# Editing a minibinder against a Sulfolobaceae PIN domain protein

The target is a PIN domain-containing protein from Sulfolobaceae.

Target sequence: MKYYIDTSLAIALVNEKDPNHEVALKTYPNDGKKVISKIVLAEMYSVYSRKLNLTDEELEAIVNYTLSKCGCEIEEVDLGKVIDLAIKISSKVKLKTLDLLHLSASIILDSEILSLDNEILEAKNKIRK

Starting binder: NIELDTLAQLLDTMHPMIMDVFNESDEEADGLDSSGEFKTLLRNFAKVFKRYRQVKAAIEAAQ

A model of the two together, with the target as the first chain:
């Protein structure tokens, strides 16, 4: 089984003091391939850089440590196709832009999106019909 | 590999200390956590992670 990991889940998993850490542990499957797209990667860089005063090298290290601890791999995806799919499904799922892109990328990558956000989980079910 | 395990342990020790600051920081921080000790922690984390990646790549190349 291939899983697409969203940014908040990955960060919550590696941060023992995150209020969602325990939920992240329960949500995160022991088996299967865990992937992210560069959209998640970009969001993760943004989250860390907005909360900490980091050099580029420090930021890269913290981001890649997070990916290593989660066991996540970056999988390439055609961003044009992701955007096209996001436009196509937008009226059905009614997600904010980044969440819409994450769901769309997960579909293109033939993966199940995992998230702490109930709106994304509900949107996933609408598409699965 | 003892060196890889030691580096991983160092990272695992430093990371929660960094996350303590991350958890307490307001979004859009503008250098509020500029203490000399924290700056040293971040620099050391990056240095250890760079070495960790080098050692891991060397092991994978050797197969």

All structures and binding outcomes here are computer predictions, not measurements.

## F49T + Y52S

Problem: The binder's F49 rests on target A61, N64 and Y65, while its Y52 grazes target S68. Can small hydroxyl side chains replace both rings?

Solution: Predicted binding is far weaker, and the starting design remains the reference. No reliable pose emerges, possibly because too much packing surface is gone.

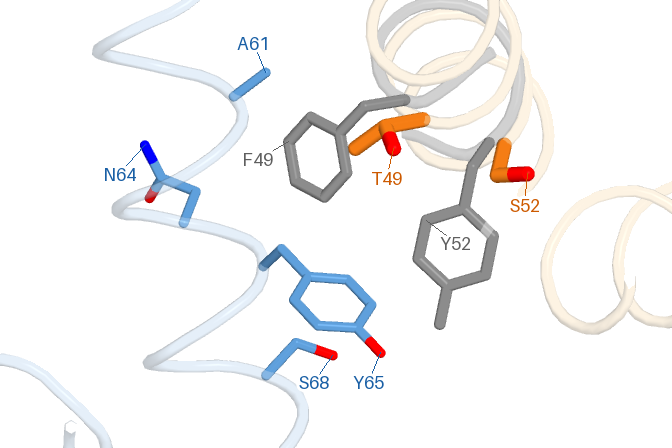
F49T + Y52S overlaid on the reference pose, with old side chains gray, new ones orange, and target A61, N64, Y65 and S68 blue. Throughout, dashed lines are the polar contacts of just the one model drawn; the description keeps to bonds found in a majority of the models.

## D12E + L42M

Problem: Binder D12 hydrogen-bonds to target Y65 and forms a salt bridge with K69; binder L42 lies against target L54 and E58. What does lengthening both do?

Solution: Predicted affinity rises, and this candidate becomes the reference. E12 only brushes Y65, and M42 keeps leucine's partners. Binder I18 gains target I62 and binder F38 gains target L54, although two other packing contacts lapse. The helices may settle more snugly, but neither edit can be credited alone.

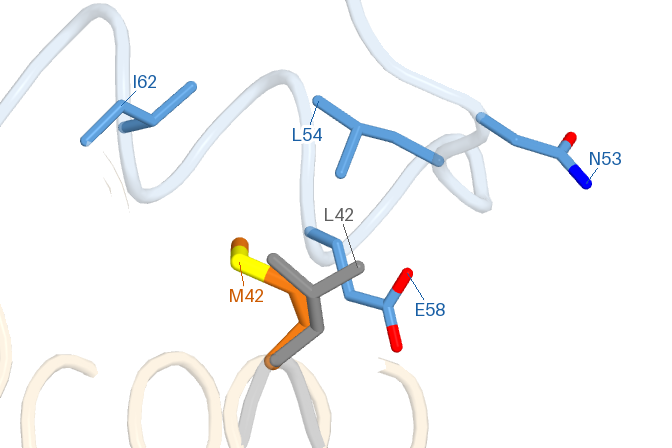
L42M beside target N53, L54, E58 and I62.

## L11K

Problem: Binder L11 leans on target Y65. How does lysine fare there?

Solution: The calculation strongly disfavors it and cannot place the binder with confidence. The tyrosine ring probably needs a nonpolar neighbor, since partly burying a charge is costly.

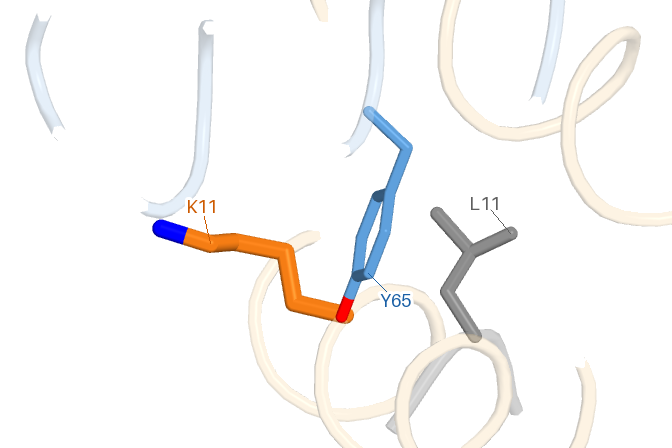
L11K overlaid on the reference pose near target Y65.

## N23Y + F49V

Problem: Binder N23 hydrogen-bonds to target N15, and binder F49 covers target A61, N64 and Y65. What if the first gains a ring and the second loses one?

Solution: By the model, this candidate is much less likely to bind. Y23 hydrogen-bonds to target N15 and D18, but V49 reaches only A61, and binder R53 loses its salt bridge to target E60. Both candidates that shrink F49 suggest its ring matters, though neither isolates it.

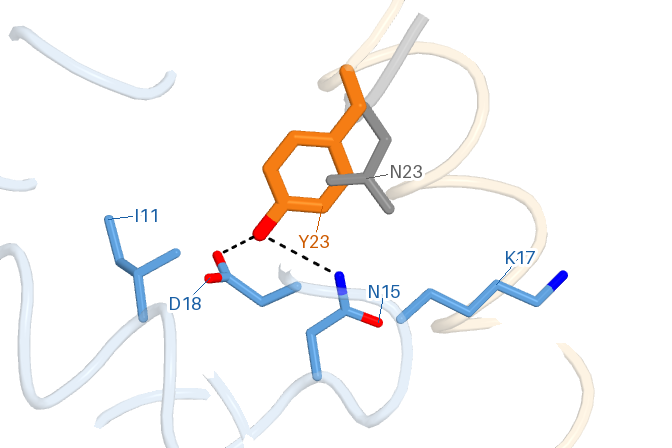
N23Y among target I11, N15, K17 and D18.

## F45D + R53K

Problem: Binder F45 sits against target A61, I62 and Y65, and binder R53 pairs with target E60. What follows from an acid at 45 and a different base at 53?

Solution: Predicted affinity falls sharply, leaving no dependable pose. The likelier cause is aspartate facing a hydrophobic patch, since R53K preserves its charge.

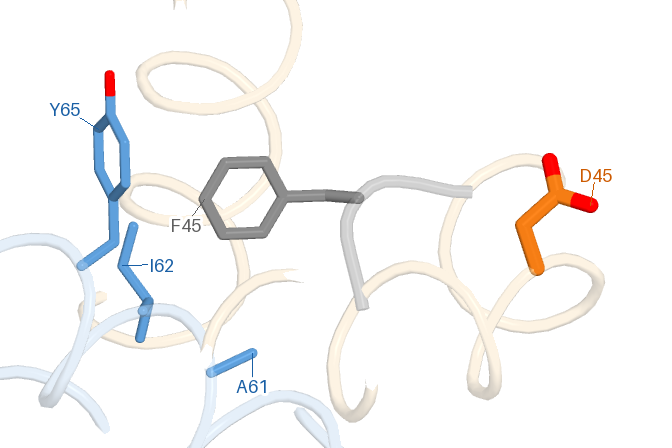
F45D superimposed on the reference pose at target A61, I62 and Y65.

## D33S

Problem: Binder D33 has no lasting contact with the target. Does serine make a difference?

Solution: The edit is predicted to be beneficial and joins the reference. S33 nestles against target L52 and N53 and hydrogen-bonds to the N53 backbone, while binder R43 gains a backbone hydrogen bond with target E58. A small, neutral hydroxyl presumably approaches this target loop more easily than a carboxylate.

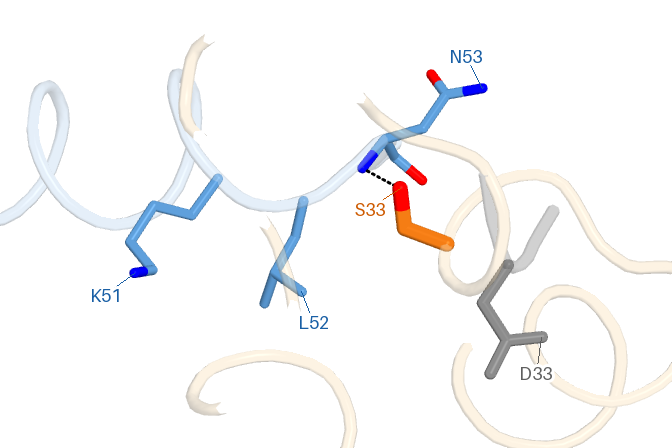
D33S next to target K51, L52 and N53.

## E27K + F45I

Problem: Binder E27 forms a salt bridge with target R50, and binder F45 spans target A61, I62 and Y65. How does a charge reversal combine with a branched aliphatic residue?

Solution: The pair is predicted to be highly deleterious, and no convincing complex forms. K27 may repel R50, and isoleucine may fill the ring's space poorly.

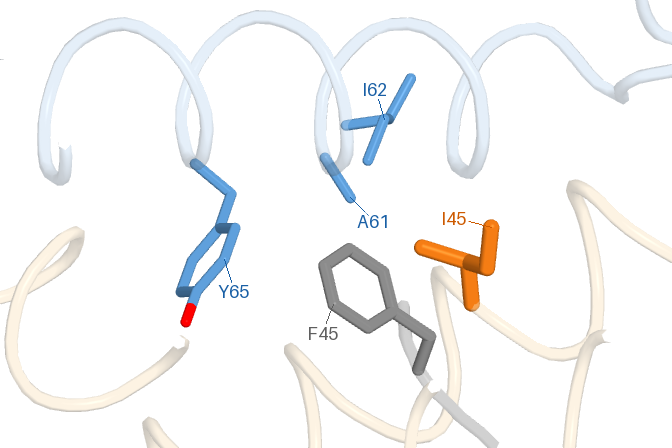
F45I placed on the reference pose by target A61, I62 and Y65.

## F45M

Problem: Can flexible methionine, as the only edit, stand in for binder F45 against target A61, I62 and Y65?

Solution: Predicted binding is much weaker. M45 still meets A61 and I62 but misses Y65, and binder F38 loses target L52. Hydrophobicity alone seems insufficient; covering the patch may take a broad, flat ring.

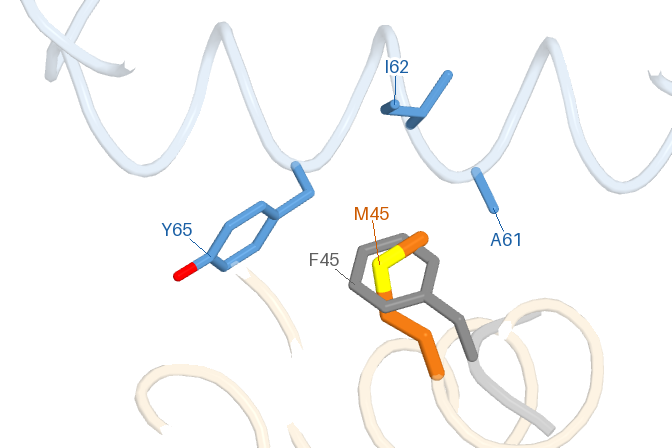
F45M facing target A61, I62 and Y65.

## E27Q + R43Y

Problem: Binder E27 pairs with target R50, and binder R43 shares a backbone hydrogen bond with target E58. What happens when both binder charges go?

Solution: This candidate is heavily disfavored by the calculation. Its placement is too uncertain for contacts to explain why. Losing the R50 salt bridge or a positive charge near E58 could contribute.

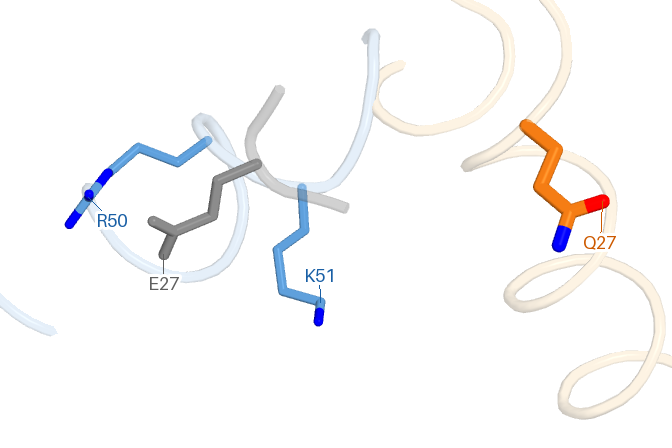
E27Q overlaid on the reference pose near target R50 and K51.

## E27N

Problem: What if binder E27, the partner of target R50, becomes a shorter, uncharged asparagine with no other edit?

Solution: The edit is predicted to be neutral and is not kept. N27 only skims target R50 and K51, but binder E28 gains a backbone hydrogen bond with R50 and contacts with target L52 and N53. The salt bridge appears dispensable, at least when a neighbor compensates.

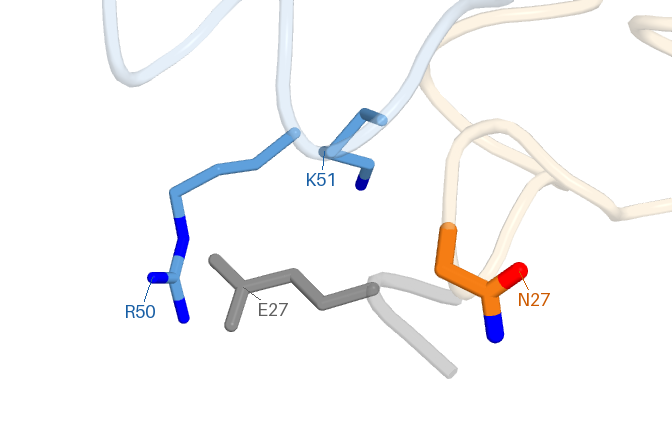
E27N alongside target R50 and K51.

## K50E

Problem: Binder K50 makes only glancing contact with target E57. Does reversing its charge matter?

Solution: Predicted affinity falls steeply. E50 finds no steady partner, and binder L11, I18 and F38 lose their packing on target Y65, I62 and L54, respectively. Repulsion from target E57, E58 and E60 is plausible, because charges interact without touching.

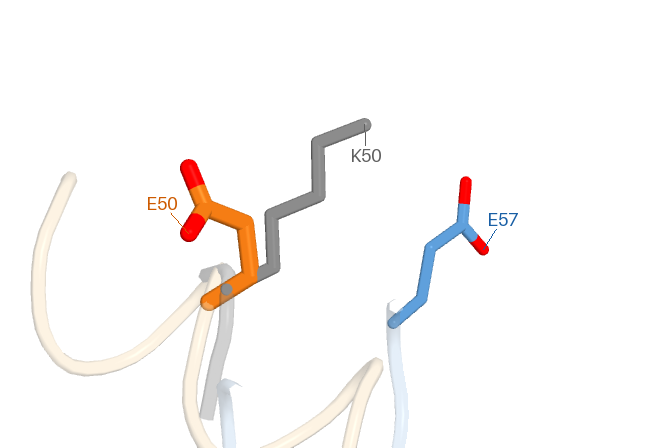
K50E near target E57.

## N23V

Problem: Binder N23 hydrogen-bonds to target N15. What comes of valine, whose side chain cannot?

Solution: Predicted binding is about the same, so the reference stands. V23 lightly touches target N15, K17 and D18, while binder E12 loses its polar links to target Y65 and K69. These bonds may add little because water competes for them.

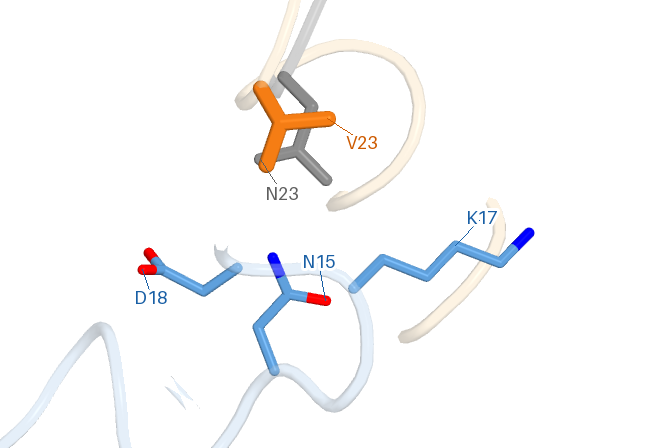
N23V beside target N15, K17 and D18.

## F45Y

Problem: Binder F45 presses on target A61, I62 and Y65. What does adding a hydroxyl to its ring do?

Solution: The calculation has no real preference, and F45 stays. Y45 retains the same partners, while binder H15 shifts from target V14 to I62. Set against methionine, this supports a need for an aromatic ring.

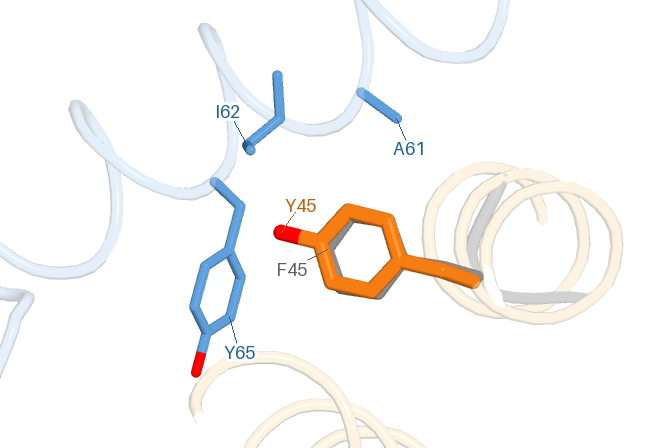
F45Y facing target A61, I62 and Y65.

## L10Q

Problem: Binder L10 makes no persistent contact with the target. Does polar glutamine change anything?

Solution: Predicted binding is stronger, and Q10 enters the reference. It has no steady target partner either, so contacts do not explain the gain. An effect on the binder's own helices is conceivable.

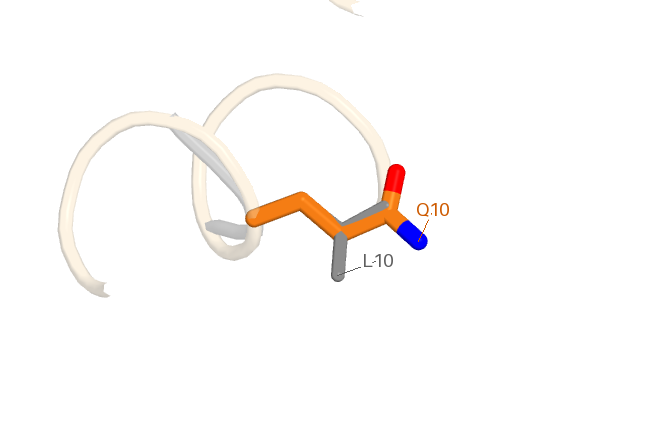
L10Q, with no target residue close enough to draw.

## F38M + K50R

Problem: Binder F38 lies on target L52 and L54, and binder K50 grazes target E57. How do methionine and arginine compare?

Solution: The model rates this candidate far less likely to bind. The binder's new R50 forms a salt bridge with E57, but M38 merely brushes L52, and binder S33 loses a hydrogen bond to target N53. A looser hold on that loop probably outweighs the ion pair, though the edits are not tested separately.

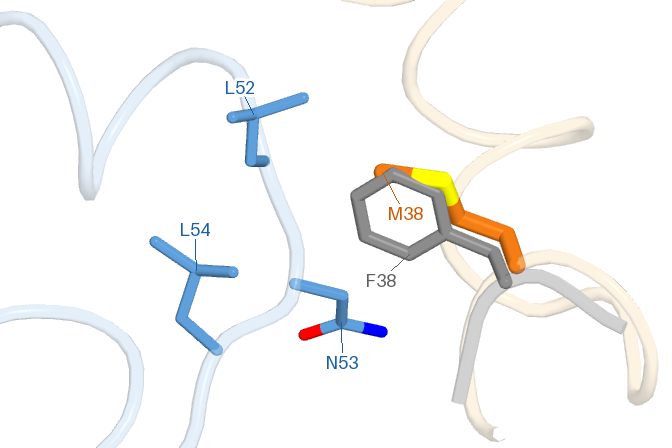
F38M by target L52, N53 and L54.

## T6I + V48A

Problem: Neither T6 nor V48 of the binder steadily contacts the target. What results from enlarging one and trimming the other?

Solution: Predicted affinity hardly moves, and neither edit is adopted. Both positions remain off the interface, which may explain the indifference, although binder R43 loses its backbone bond with target E58.

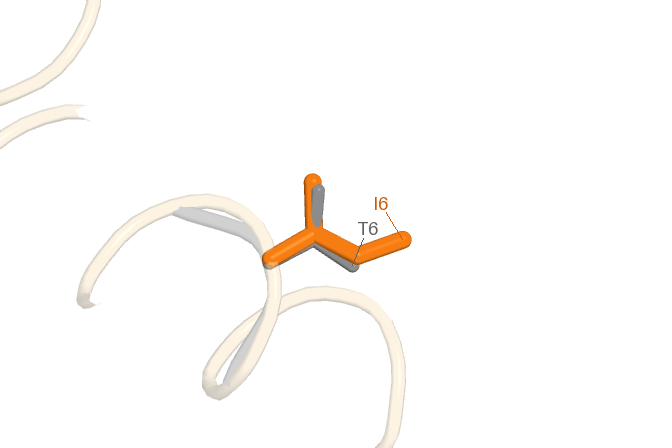
T6I, with no target residue near enough to show.

## H15F + E24Q

Problem: Binder H15 contacts target V14 and Y65, and binder E24 has a backbone hydrogen bond with target K51. What do a nonpolar ring and a neutral amide bring?

Solution: Together they are predicted to be neutral, leaving the reference unchanged. F15 adds target I62 and K69 to histidine's partners, and Q24 keeps the backbone bond. Wider contact need not mean stronger predicted binding.

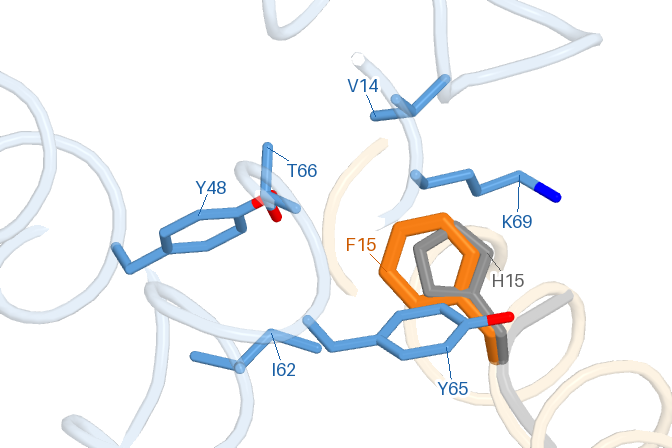
H15F among target V14, Y48, I62, Y65, T66 and K69.

## What this target wants

The best design carries L10Q + D12E + D33S + L42M. Its interface is modelled with confidence, and its predicted binding is far stronger than the starting design's.

Final binder: NIELDTLAQQLETMHPMIMDVFNESDEEADGLSSSGEFKTLMRNFAKVFKRYRQVKAAIEAAQ

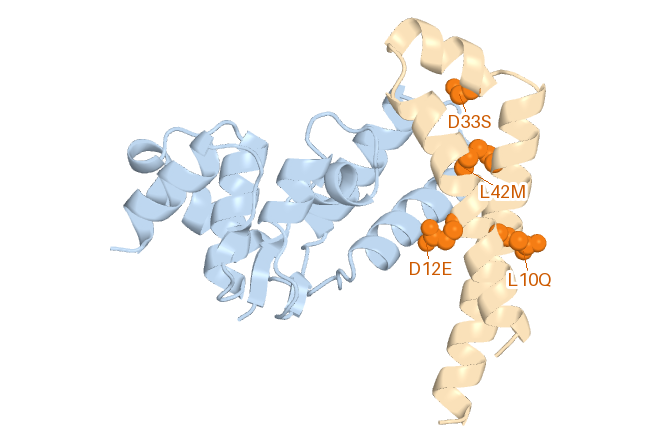
The final complex, with the target pale blue, the binder pale orange and side chains that differ from the start as orange spheres.

The predictions favor nonpolar cover over target A61, I62 and Y65: an aromatic ring at binder position 45, leucine rather than lysine at 11, and probably phenylalanine at 49. Binder F38 and M42 extend that cover toward target L52 and L54, although evidence for positions 38, 42 and 49 comes only from paired edits. Binder F22, never varied, lies against target I11, V47, Y48, K51 and L52.

Around this core, the calculation favors serine at binder position 33 beside target N53, glutamine at 10, and glutamate at 12 in combination with M42. Binder positions 6, 15, 23, 24 and 48 tolerate some change, and 27 accepts asparagine. The predictions argue against shrinking the interface rings, putting charge on the hydrophobic patch, or placing an acid at binder position 50 near target E57.